The target is an SRPBCC family protein from Actinomycetes.

Target sequence: MPGQPPSVAASDKQVTEPVLEDGIEIDAPIDRVWALVKDVRRMPDWSPQVRSTRLRSGYLEIASGAQFTSLNSEAGLDWTTHGEIVRCTAERELAFRIEENWVIWSFLLERTESGGTRLTQRRETPDGISPLSKKLTETYLGGYEAFTASMRAGMRQTLENIKAEAERGGSI

Starting minibinder: MSEDAIKLAEILKKFIKEFPEFKDEVKNLIKNKEYSKLKGYVYGMPGIPSEYVDAIFDSPNFKKYADEALKLLE

Backbone model:
Amino acid sequence: MPGQPPSVAASDKQVTEPVLEDGIEIDAPIDRVWALVKDVRRMPDWSPQVRSTRLRSGYLEIASGAQFTSLNSEAGLDWTTHGEIVRCTAERELAFRIEENWVIWSFLLERTESGGTRLTQRRETPDGISPLSKKLTETYLGGYEAFTASMRAGMRQTLENIKAEAERGGSI
Amino acid sequence: MSEDAIKLAEILKKFIKEFPEFKDEVKNLIKNKEYSKLKGYVYGMPGIPSEYVDAIFDSPNFKKYADEALKLLE
């Protein structure tokens, strides 16, 4: 009998980038940077693709388990995503899972020797990336490679916007 | 058969009609109780309001609805 078809191997190309992450050094104290990044409702202030983020009805505060909805816009397309905060440790980490694609986005904070903050944005894929999300990206958003490039640019812009806001008060 | 199980089966049949290659995965997600992944698939469908998805998936009876809906999937 012929061997097993290779269809699973073909789908793994989209997850061969091991970790998506980017970082920036911010000349502001860690508690000020934390105040900005802890609140997912501020994502429209930083991220070029996020138009709004709201806690889901019944959630009153940012904490582990809180669920939220984002309205996104990119390249003439609008879409909604649903998230849940999965880790929230003051001045260290905020992480949330996106239900549609199963990925976890996180902000990680470390103090620098100069008294500032190193801010890292990371995409983790402990459940992989949803096969449906990959298919929809290929169909509607210009293919997975183009979407990944746009996402890296958006990650960089997010970090730069947070830096600009954190430093607006002239801290450090 | 509960009304919400019928609603869930209708959603999943519409999903499978649009994405027939995912039929076995949908059934396996239910069998394996991977409800968060299943919810992500139905959230990804255009034209289904998030509140409708939330009402079904957030029910304390969702496990029963999923098992019943699985029987309705052909």
């Amino acid at each position: 009998m012929p061997g097993q078809p290779p269809s699973v191997a073909a789908s793994d190309k989209q997850v061969t980038e091991p970790v998506l992450e980017d970082g920036i050094e911010i000349d502001a104290p860690i508690d000020r940077v934390w105040a900005l990044v802890k609140d997912v409702r501020r994502m429209p202030d930083w991220s070029p693709q996020v138009r709004s983020t709201r806690l889901r009805s019944g959630y009153l505060e940012i904490a582990s388990g809180a669920q939220f909805t984002s309205l996104n816009s990119e390249a003439g397309l609008d879409w909604t995503t649903h998230g849940e905060i999965v880790r929230c440790t003051a001045e260290r980490e905020l992480a949330f899972r996106i239900e549609e694609n199963w990925v976890i986005w996180s902000f990680l904070l470390e103090r620098t020797e100069s008294g500032g903050t190193r801010l890292t944005q990371r995409r983790e894929t402990p459940d992989g990336i949803s096969p449906l999300s990959k298919k929809l990206t290929e169909t509607y958003l210009g293919g997975y490679e183009a979407f990944t490039a746009s996402m890296r640019a958006g990650m960089r812009q997010t970090l730069e916007n947070i830096k600009a806001e954190a430093e607006r008060g002239g801290s450090i | 058969m509960s009304e919400d199980a019928i609603k869930l089966a209708e959603i999943l049949k519409k999903f499978i009609k649009e994405f027939p290659e995912f039929k076995d995965e949908v059934k396996n997600l239910i069998k394996n109780k991977e409800y968060s992944k299943l919810k992500g698939y139905v959230y990804g469908m255009p034209g289904i309001p998030s509140e409708y998805v939330d009402a079904i998936f957030d029910s304390p009876n969702f496990k029963k609805y999923a098992d019943e809906a699985l029987k309705l999937l052909e």

Every structure here was predicted, and every statement about binding was inferred from those models rather than measured.

The first step combined L29F, Y43F and S50D in the binder. L29 had no steady target contact, Y43 lay against the target's H82, E99 and E100, and S50 hydrogen-bonded to H82. The variant was predicted to improve binding and became the working design. F29 now reached the target's W102, while F43 and D50 kept their predecessors' contacts. The binder's Y41 gained a hydrogen bond to the backbone of target L132, though its D58 lost a salt bridge to target R56. The new aromatic contact plausibly helped, but the substitutions were not tested separately.

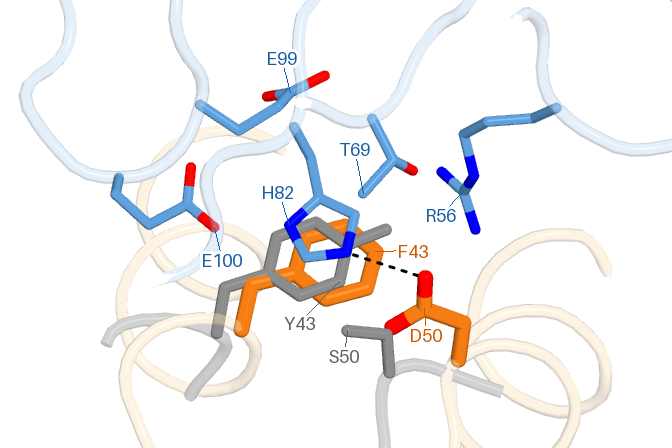
Y43F and S50D near target R56, T69, H82, E99 and E100, with old side chains gray, new ones orange and target residues blue. Throughout, dashed lines are the polar contacts of just the one model drawn; the text counts only contacts that most of the models share.

Next, F22I replaced a ring in the binder's second helix that rested on target P131, L132 and K135. Predicted affinity decreased sharply, and no reliable binding pose emerged. The shorter, branched isoleucine probably could not cover this patch as the flat ring had.

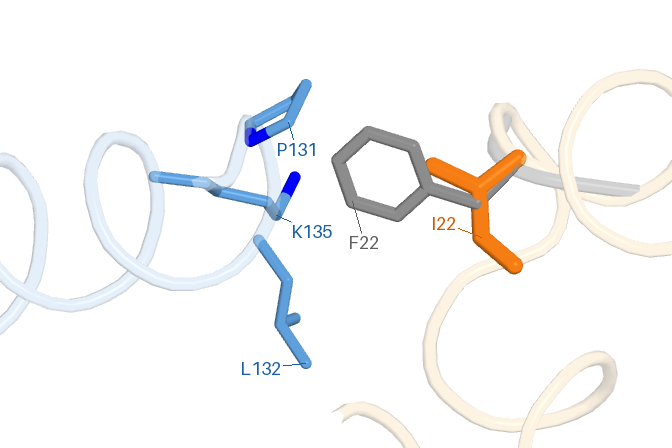
F22I overlaid on the earlier pose, beside target P131, L132 and K135.

F29A, in the same helix, removed the ring lying against target W102. This variant ranked far lower and could not be placed on the target with confidence. A methyl group presumably fell short of the tryptophan, suggesting that F29 had become an important support.

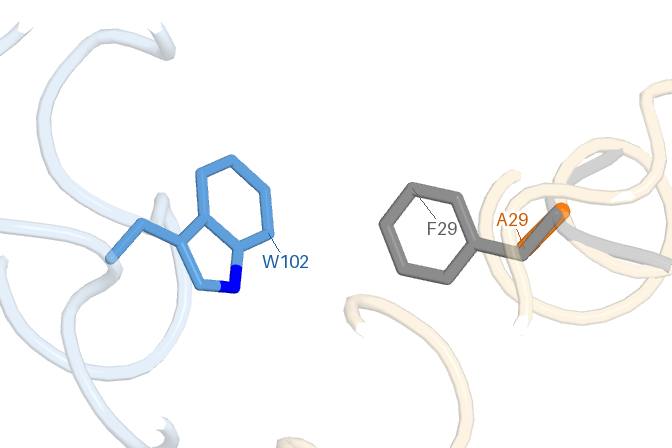
F29A overlaid on the earlier pose, with target W102.

The binder's E25 only grazed target W102 and P131, and E25R reversed its charge. The result was far inferior by the score, again without a dependable pose. Such light contacts did not explain the loss, although a long, positive side chain may have been hard to accommodate there.

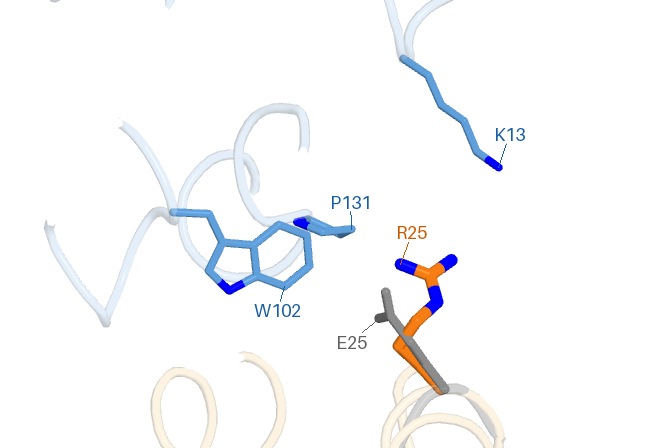
E25R overlaid on the earlier pose, near target K13, W102 and P131.

F15I and S36K came together. F15, in the first helix, packed against target L132, while S36, in the third, by now just brushed R97 and E99. The pair ranked higher and was carried forward. I15 had no steady target contact, K36 lightly touched E84, R97 and E99, and the binder's Y41 gained packing against P131. Lysine might suit the nearby glutamates, but neither substitution could be credited alone. The ring at position 15 was evidently dispensable in this combination.

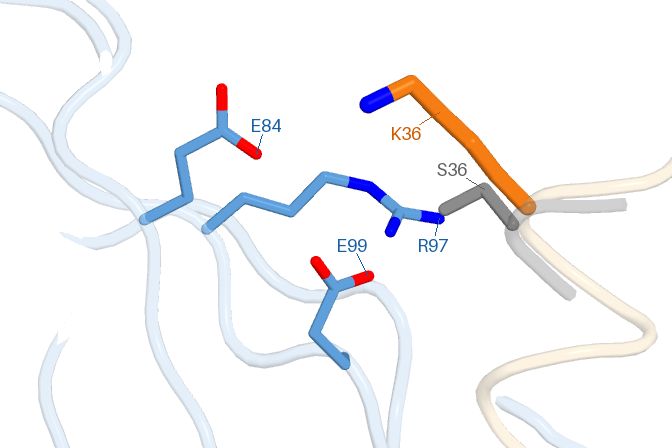
S36K with target E84, R97 and E99.

K27E reversed a charge in the second helix, at a residue with no persistent target contact. Predicted affinity was essentially unchanged, and the working design kept its lysine. The glutamate also stayed clear of the target, which probably explained the indifference.

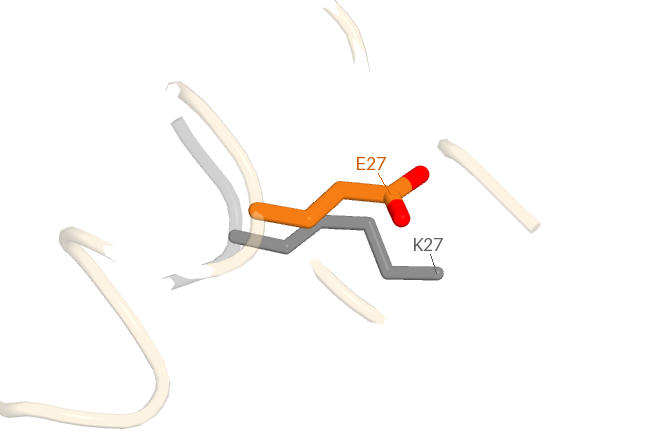
K27E, with no target residue close enough to be drawn.

The following step paired G40S with Y41L in the third helix. G40 skimmed target E99, E100 and W102, while Y41 packed against W102, P131 and L132 and hydrogen-bonded to the L132 backbone. Together they were predicted to impair binding severely, and the model gave no trustworthy pose. Leucine lacks both the ring and the hydroxyl of tyrosine, and serine may have crowded a close approach. Either could have been responsible.

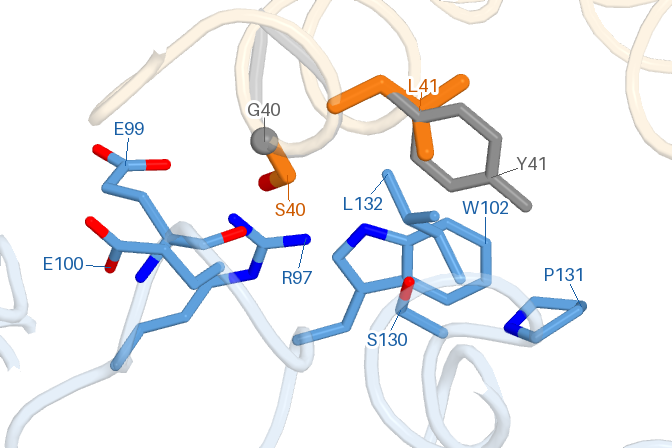
G40S and Y41L overlaid on the earlier pose, with target R97, E99, E100, W102, S130, P131 and L132.

F29H altered the ring against target W102, while D54E lengthened an acid in the fourth helix that formed a salt bridge with target R56. The variant ranked much lower. H29 still touched W102 and E54 still paired with R56, but the binder lost Y41's hydrogen bond to L132 and a salt bridge that D50 had by then formed with R56. New bridges from its K39 and D58 did not compensate. The more polar histidine may have been a poorer partner for tryptophan, though D54E could also have contributed.

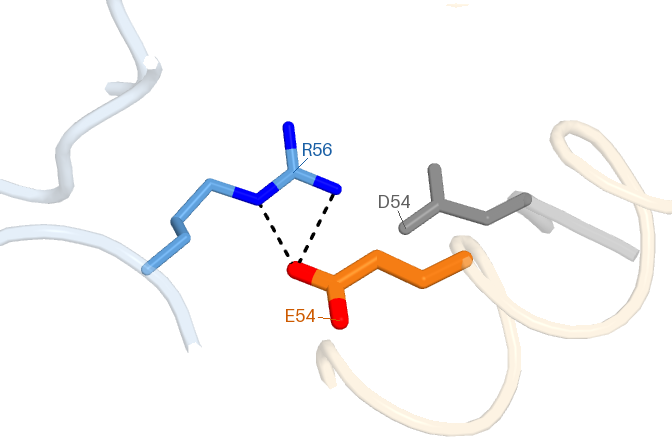
D54E beside target R56.

E25N and D54P then removed two binder acids, one resting on target P131 and the other paired with R56. This design was inferior by the score. N25 scarcely reached P131, and P54 touched R56 without a charge to offer. The D50 salt bridge and the Y41 hydrogen bond disappeared again. Weaker pairing with R56 was a plausible cause, as was proline straining the helix, but the share due to E25N was unknown.

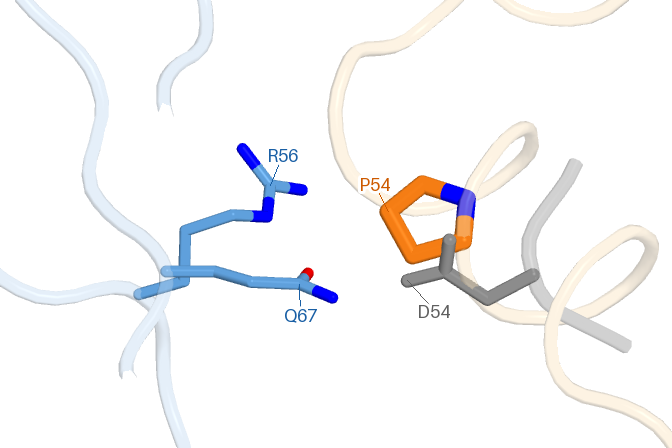
D54P near target R56 and Q67.

F19V shrank a residue in the loop after the binder's first helix that spanned target L132, K135 and L136. Predicted affinity decreased. Valine retained only L132, and the binder's Y41 lost contact with P131. Being hydrophobic was apparently not enough without the reach to cover this face of the target helix.

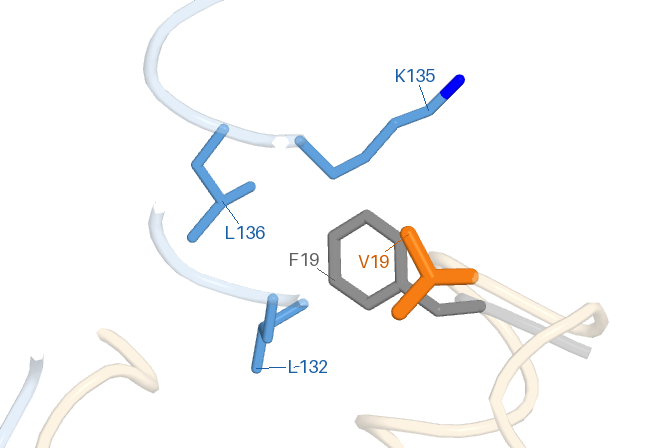
F19V with target L132, K135 and L136.

G44A added a methyl group in the third helix, where the glycine had only just touched target E100. The substitution was predicted to improve binding and joined the working design. A44 packed against target P2, so it may have filled a small gap. Alanine also favors a helix more than glycine does, which could have steadied this part of the binder.

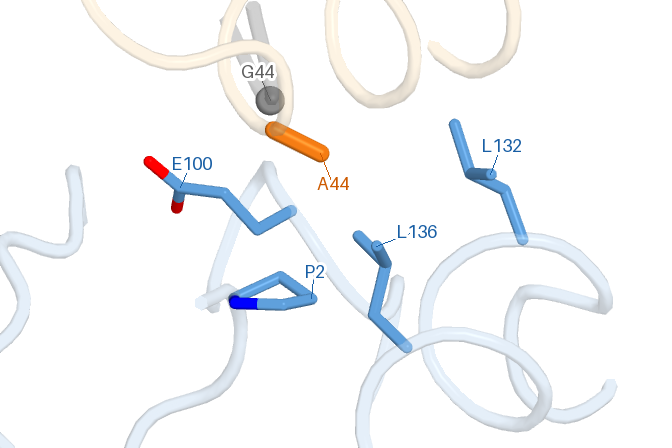
G44A among target P2, E100, L132 and L136.

E18P was tried with K39R. E18 made glancing contact with target Y140, and K39 sat near the like-charged R56. The ranking was about level, and neither was kept. P18 had no steady contact. R39 gained a hydrogen bond to Q67 and a salt bridge to E99 but remained close to R56, while the binder's Y41 lost its packing on W102. Gains and losses may have cancelled.

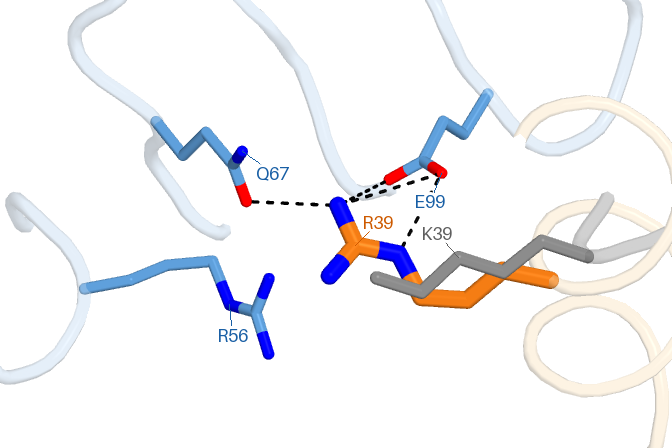
K39R with target R56, Q67 and E99.

Another step combined E18Q, F22M and F29W, changing the binder residues that respectively grazed Y140, covered P131, L132 and K135, and lay against W102. It proved far inferior by the score. Q18 made no lasting contact, M22 kept only P131, and W29 touched both W102 and P131. The binder's Y41 lost its packing on those two residues, along with its hydrogen bond. Losing the ring at 22 and enlarging the one at 29 may both have disturbed the aromatic cluster.

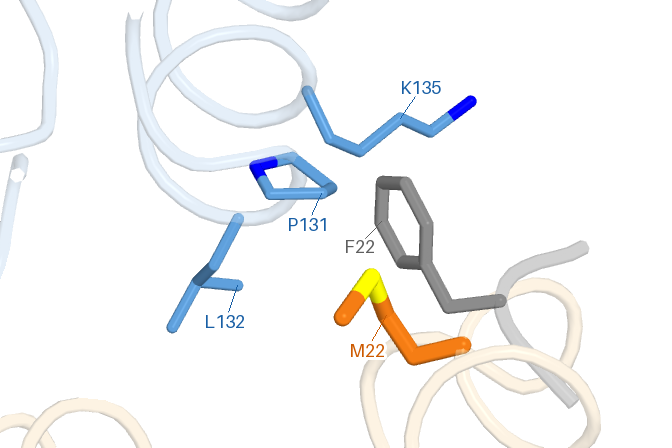
F22M beside target P131, L132 and K135.

K37I replaced a third-helix lysine that lay along target W102 and D127. Predicted affinity fell steeply. I37 kept W102 but not D127, and the binder's F29 and Y41 both lost their packing on W102. Lysine's long, flexible chain probably fitted beside the tryptophan while bringing a positive charge toward the aspartate, which a branched hydrophobe could not do.

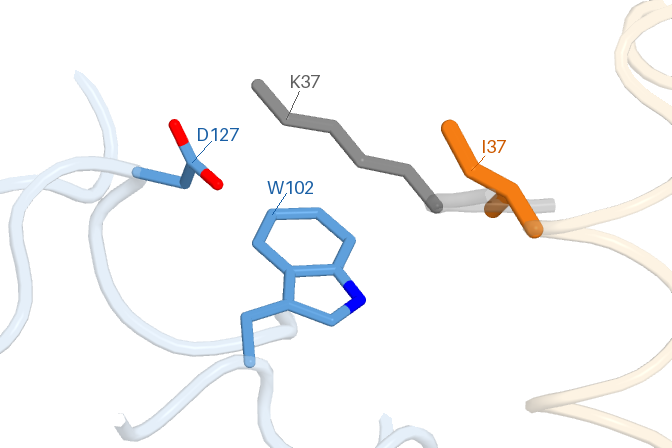
K37I with target W102 and D127.

F22Y added a hydroxyl to the ring covering target P131, L132 and K135. It ranked about the same, so phenylalanine stayed. Y22 preserved those contacts and added a hydrogen bond to the P131 backbone. That bond may only have repaid the cost of taking the hydroxyl out of water.

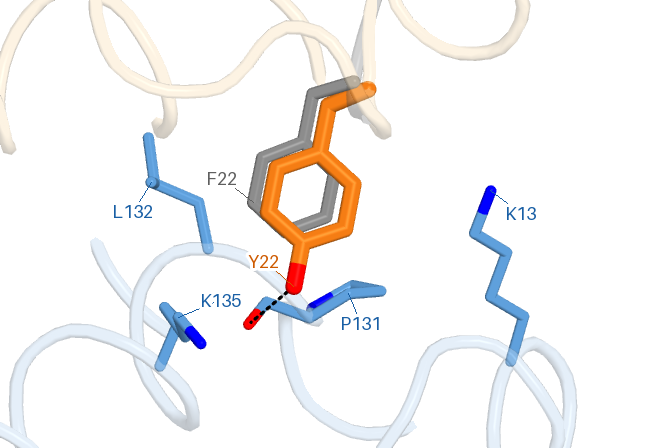
F22Y near target K13, P131, L132 and K135.

F22W put a larger ring in place of the same phenylalanine, over the same patch. It was predicted to impair binding greatly. W22 still touched P131, L132 and K135, but the binder lost F19's contact with L136, E21's salt bridge to K135 and Y41's hydrogen bond to L132. The bulkier indole probably displaced its neighbors, so this position seemed to need a ring of about phenylalanine's size.

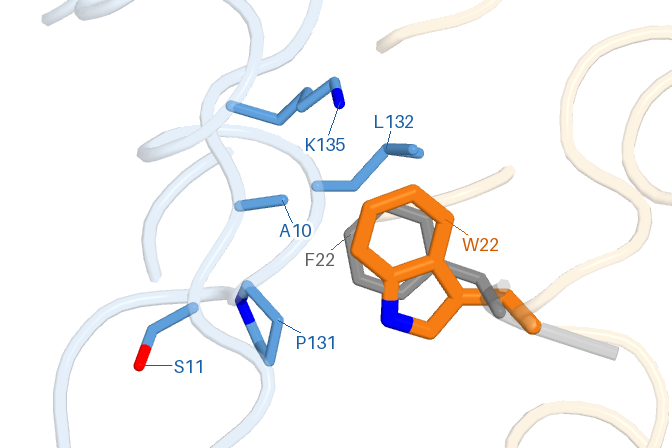
F22W with target A10, S11, P131, L132 and K135.

The best design overall was the one reached with G44A, carrying F15I, L29F, S36K, Y43F, G44A and S50D. It ranked far higher than the start, and its interface was predicted with confidence.

Final minibinder: MSEDAIKLAEILKKIIKEFPEFKDEVKNFIKNKEYKKLKGYVFAMPGIPDEYVDAIFDSPNFKKYADEALKLLE

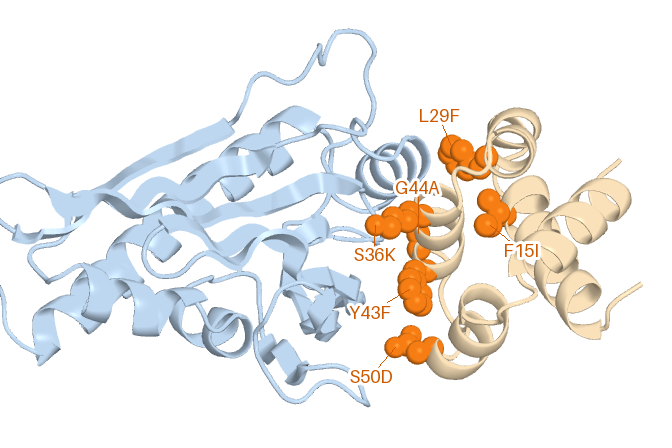
The whole final complex, with the target pale blue, the binder pale orange and side chains that differ from the start as orange spheres.

The predictions favored a closely fitted aromatic cluster over the target's W102 and its P131 to L136 stretch. On the binder, that meant phenylalanine at 19 and 29, phenylalanine or tyrosine at 22, and lysine at 37 beside W102 and D127. Y41, linking W102 to P131 and L132, also looked central, although it was only changed together with G40. Around this core, the best model had alanine at 44 against P2, phenylalanine at 43 over H82, E99 and E100, and acids facing the target's basic residues: E21 toward K135, and D50 and D54 toward R56.

The models argued against shrinking the rings at 19, 22 or 29, and against tryptophan at 22, arginine at 25 and isoleucine at 37. Histidine or tryptophan at 29 and replacements for D54 were suspect, but only from combined substitutions. Extra polar contacts did not reliably raise predicted affinity, and preserving the fit of the aromatic core appeared to matter more.